Student: What surface does this nanobody cover on its target, the SIP domain-containing protein from Alphaproteobacteria?

The target is MSEGDTCQFFGLRRSLDLTDLGAPIVLFGDETSFGLAAALRDSLQAGGALHLFETTDIAESRPVLDSIGLGEARLIARNADHTHLATAESELLRLGANGAQFVLTGKASSIQRVGRALKTAGVASSRIRAKAYWAPGKTGLD

The starting binder is QVQLQESGGGLVQPGGSLRLSCAASGTIFSYFRMGWYRQAPGKERELVASITSRDKTKYAESVEGRFTISRDNVKNTLYLQMNSLKPEDTAMYYCRDMYFSSWGQGTQVTVSS

Tutor: It covers a hydrophobic patch around target Pro24, Leu50 and Leu95, and polar residues including Glu72, Arg74, Glu91 and Asn98. Numbering is sequential along each chain, not an antibody scheme. Structures and binding effects alike are computed, not measured, and may be mistaken.

Student: What does the binder mutation p.Tyr99Arg do in CDR3?

Tutor: It is predicted to impair binding severely. Tyr99 lies against target Pro24, Ile25, Ala49 and Leu50 and hydrogen-bonds to the Ile25 backbone. The variant cannot be placed reliably, perhaps because burying charge there is costly. The start remains our reference, the best design so far.

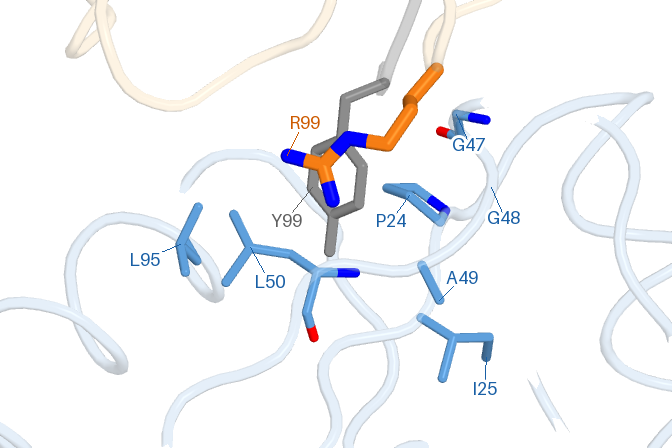
Binder p.Tyr99Arg is overlaid on the earlier pose, old side chain gray and new orange, with target Pro24, Ile25 and Leu50 in blue. In every panel, a dashed line is a polar contact in that particular model; the text goes by what most predictions agree on, which may be fewer bonds.

Student: And p.Ser53Thr + p.Met98Ile, in CDR2 and CDR3?

Tutor: The pair is computed to be unfavorable. Ser53 only grazes target Glu72, and Met98 target Gly47. With the new arrangement uncertain, these light contacts explain little.

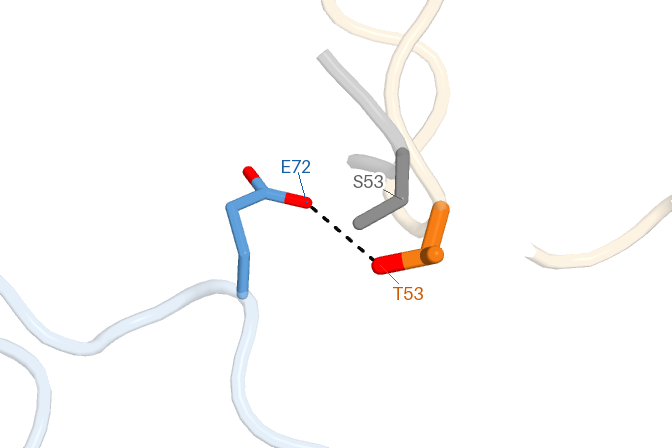
Binder p.Ser53Thr appears beside target Glu72.

Student: What about p.Lys56Arg in CDR2?

Tutor: Predicted binding is essentially unchanged. Lys56 has no lasting contact, whereas arginine forms a salt bridge with target Glu72, possibly offset by the cost of shedding water. Lysine stays.

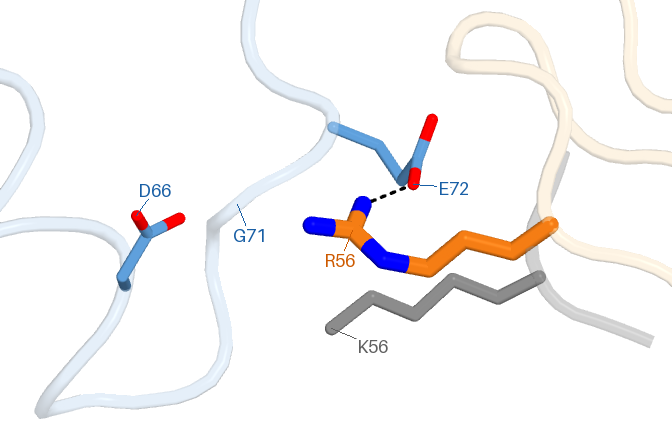
Binder p.Lys56Arg is shown with target Asp66, Gly71 and Glu72.

Student: How does p.Tyr31Phe + p.Phe100Tyr fare, in CDR1 and CDR3?

Tutor: It is predicted to bind worse. Tyr31 contacts target Leu50, Arg74 and Leu95 and hydrogen-bonds to Glu91, while Phe100 nestles among target Pro24, Leu95, Asn98 and Ala100. One ring loses a hydroxyl and the other gains one, but the new contacts are uncertain and neither change can be singled out.

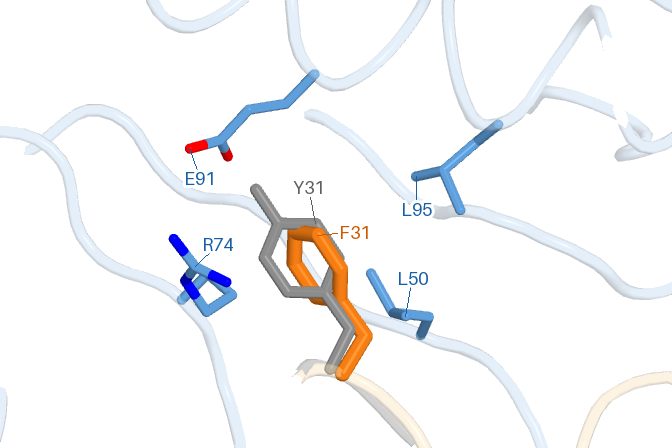
Binder p.Tyr31Phe sits among target Leu50, Arg74, Glu91 and Leu95.

Student: What happens with p.Tyr99Phe?

Tutor: This is predicted to improve binding, and it becomes the reference. The ring gives up its hydrogen bond to target Ile25 but keeps its packing partners and adds target Val26 and Ala100. This spot seems to prefer a wholly nonpolar ring.

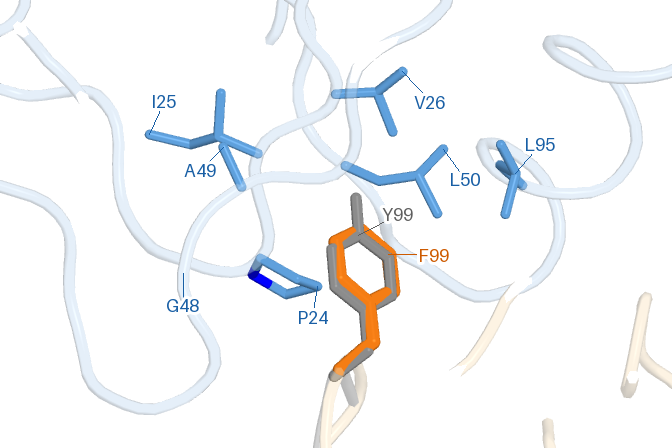
Binder p.Tyr99Phe is drawn with target Pro24, Ile25, Val26 and Leu50.

Student: And p.Gly26Ala + p.Phe100Val, in CDR1 and CDR3?

Tutor: Together they are predicted to diminish binding sharply. Gly26 just brushes target Asn98, and Phe100 now reaches target Gly99 besides its earlier partners. No dependable arrangement emerges. Valine may be too short to replace the ring, though alanine could contribute.

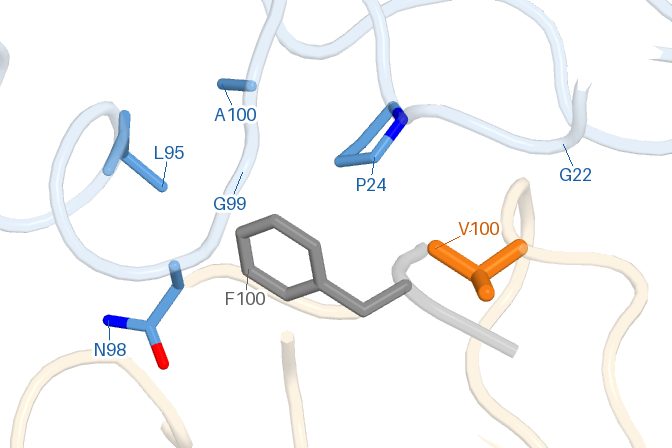
Binder p.Phe100Val appears with target Pro24, Leu95 and Asn98.

Student: What about p.Phe100Gln alone?

Tutor: It is computed to be strongly unfavorable. Glutamine's contacts are unresolved, but a polar amide is probably a poor substitute for a ring against target Pro24 and Leu95.

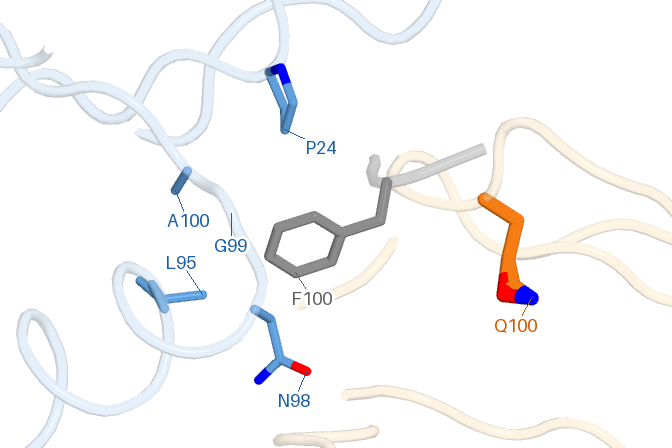
Binder p.Phe100Gln is overlaid on the earlier pose near target Pro24 and Leu95.

Student: And p.Phe100Met?

Tutor: That variant is predicted to bind worse. Methionine keeps target Pro24 and Asn98 but loses Leu95, Gly99 and Ala100. New hydrogen bonds elsewhere, to target Glu72 and Arg74, apparently cannot make up for the ring's broad surface.

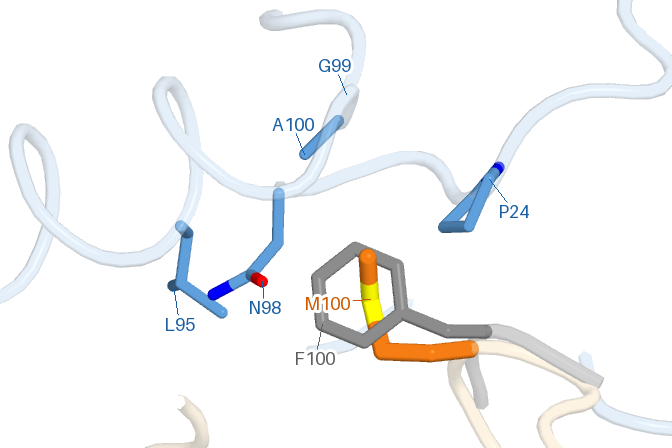
Binder p.Phe100Met is shown with target Pro24, Leu95 and Asn98.

Student: What does p.Phe100Glu give?

Tutor: It is predicted to impair binding greatly. No trustworthy placement replaces the ring's packing, plausibly because a carboxylate resists leaving water for this largely nonpolar site.

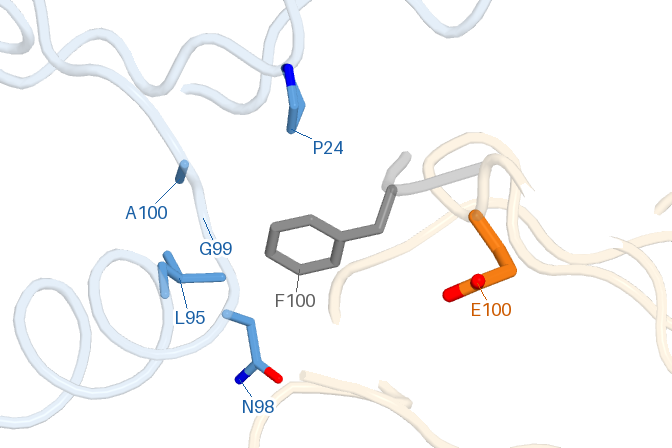
Binder p.Phe100Glu is superimposed on the earlier pose beside target Leu95 and Asn98.

Student: And the opposite charge, p.Phe100Arg?

Tutor: It too is computed to be highly unfavorable, with no reliable contacts. Neither charge appears to suit the space phenylalanine fills between target Pro24 and Leu95, so the reference stands.

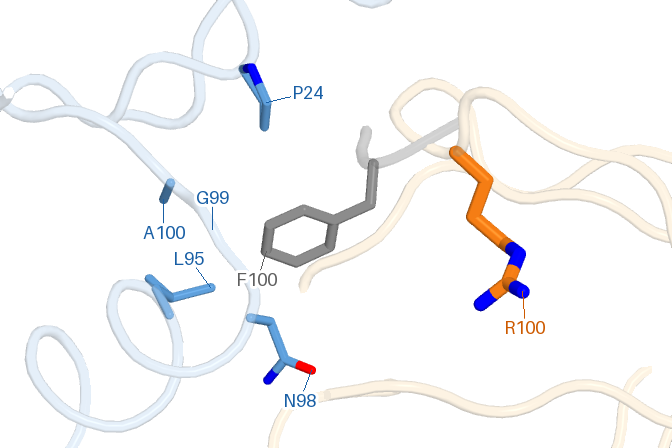
Binder p.Phe100Arg is laid over the earlier pose near target Pro24 and Leu95.

Student: Back in CDR1, what does p.Tyr31Lys do?

Tutor: It is predicted to diminish binding greatly. Lysine might in principle pair with target Glu91, but the binder finds no convincing position. Its charge may sit badly near target Arg74, Leu50 and Leu95, where tyrosine rests.

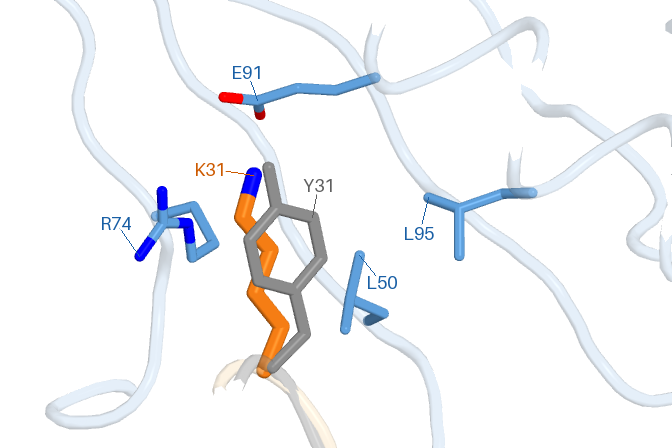
Binder p.Tyr31Lys is overlaid on the earlier pose beside target Arg74 and Glu91.

Student: And p.Tyr31Leu?

Tutor: Leucine is predicted to boost binding and joins Phe99 in the reference. It keeps target Leu50, Arg74 and Leu95 while losing the Glu91 contacts, and binder Ser53 gains a hydrogen bond to the backbone of target Glu72. A compact hydrophobic group may let the loops settle better.

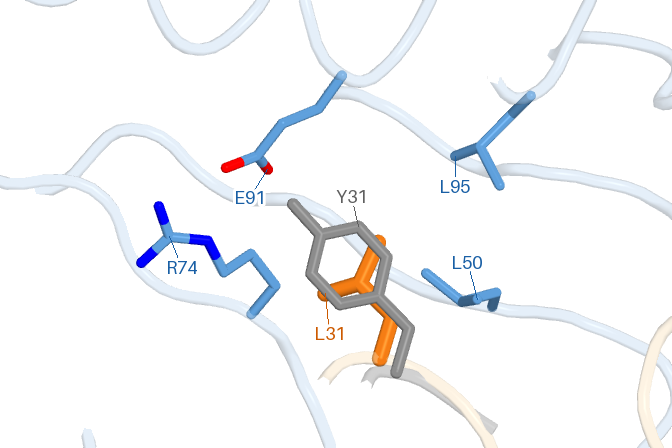
Binder p.Tyr31Leu sits among target Leu50, Arg74, Glu91 and Leu95.

Student: How does the round with p.Phe99Tyr + p.Phe100Leu go?

Tutor: The variant is predicted to bind far worse. Both reference rings press against target Pro24 and nearby residues, whereas their replacements cannot be located with confidence. Tyrosine reverses an earlier gain and leucine offers less surface, so both may contribute.

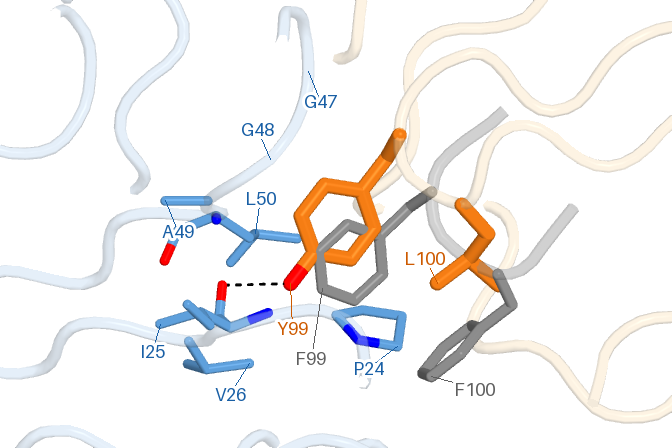
Binder p.Phe99Tyr + p.Phe100Leu is drawn with target Pro24, Ile25 and Leu50.

Student: What about p.Phe32Leu + p.Met98Glu, in CDR1 and CDR3?

Tutor: The pair is computed to be favorable and is carried forward. Phe32 touches target Leu50 and Leu95, while Leu32 has no stable contact. Glu98 skims target Gly47, where Met98 has no steady partner. Binder Thr27 gains a hydrogen bond to target Asn98, yet binder Leu31 loses both target leucines and binder Arg33 its salt bridge to target Glu72. The contacts do not explain the gain, and neither mutation can take sole credit.

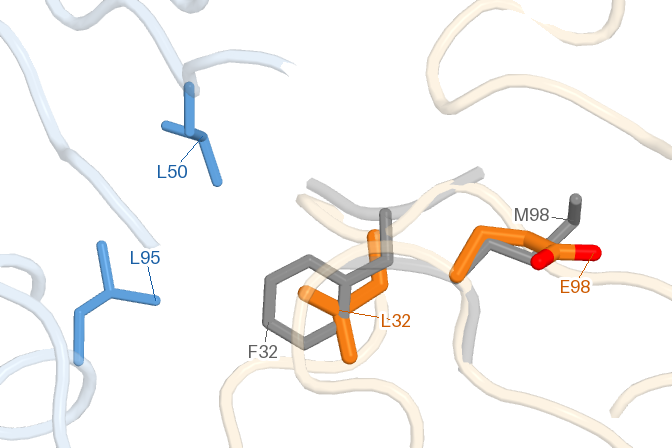
Binder p.Phe32Leu + p.Met98Glu appears with target Leu50 and Leu95.

Student: And p.Leu31Phe?

Tutor: It is predicted to impair binding, so leucine stays. Leu31 now rests against target Arg74 and Glu91, and phenylalanine keeps both and adds Leu95. The extra contact does not explain the loss, though a rigid ring may fit less comfortably.

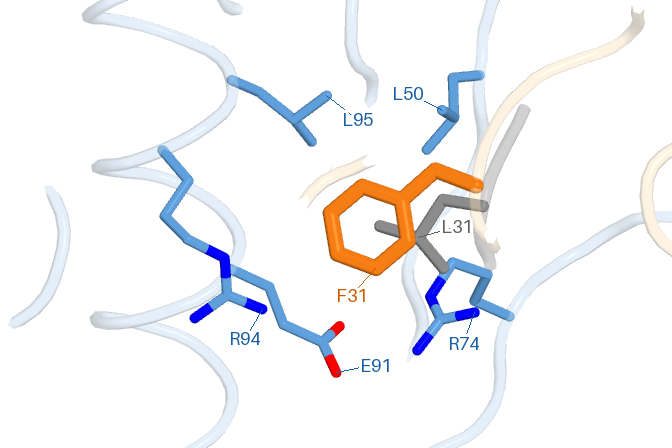
Binder p.Leu31Phe is shown with target Arg74, Glu91 and Leu95.

Student: What comes of p.Glu98Tyr + p.Phe100Ile?

Tutor: This combination is predicted to bind much worse. Tyr98 stays peripheral, grazing target Gly47 and Gly48, while Ile100 keeps only target Pro24, losing Leu95, Asn98 and Ala100. Binder Val2, Gly26 and Thr27 also let go of target Asn98. Losing the ring is a likely cause, although this round does not isolate it.

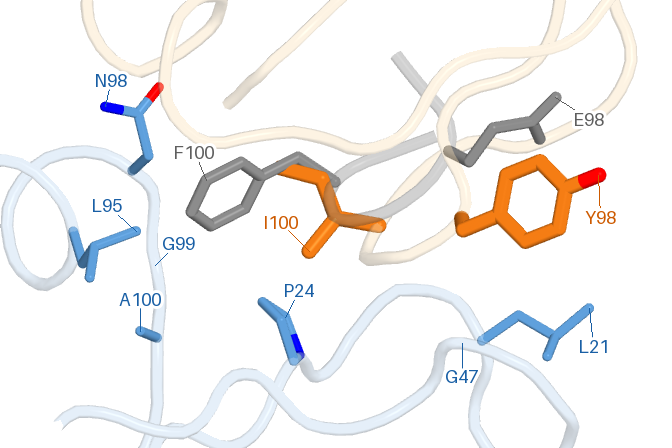
Binder p.Glu98Tyr + p.Phe100Ile is drawn with target Pro24, Gly47, Leu95 and Asn98.

Student: Which design is best overall?

Tutor: The one carrying p.Tyr31Leu + p.Phe32Leu + p.Met98Glu + p.Tyr99Phe. It is predicted to bind far better than the start, with a confidently modelled interface.

Its sequence is QVQLQESGGGLVQPGGSLRLSCAASGTIFSLLRMGWYRQAPGKERELVASITSRDKTKYAESVEGRFTISRDNVKNTLYLQMNSLKPEDTAMYYCRDEFFSSWGQGTQVTVSS

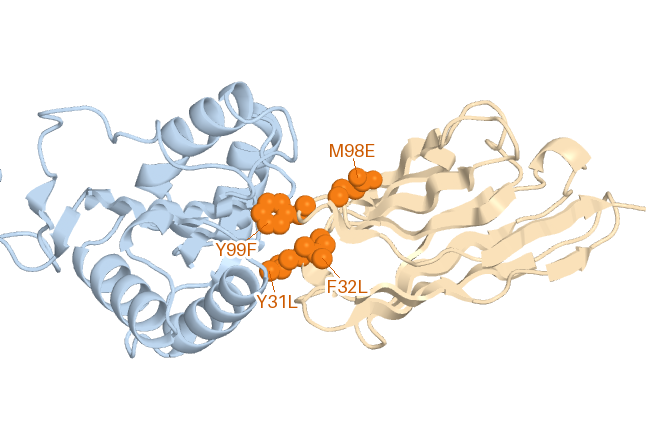
The final complex shows the target in pale blue and the binder in pale orange, with changed side chains as orange spheres.

Student: So what does this target want from a binder?

Tutor: The predictions favor two phenylalanines in CDR3: Phe99 against target Pro24, Ile25, Val26, Ala49 and Leu50, and Phe100 against target Pro24, Leu95, Asn98 and Ala100. They prefer compact, nonpolar leucine at binder position 31, and support Leu32 and Glu98 as a pair. Around this core, binder Gly26 and Thr27 hydrogen-bond to target Asn98, and the small hydroxyl residues Thr52 and Ser53 of CDR2 to target Glu72.

They disfavor lysine or a ring at binder position 31, arginine at 99, and every replacement tried at 100, where methionine costs less than glutamine or either charge. An added salt bridge or hydrogen bond does not by itself ensure better predicted binding.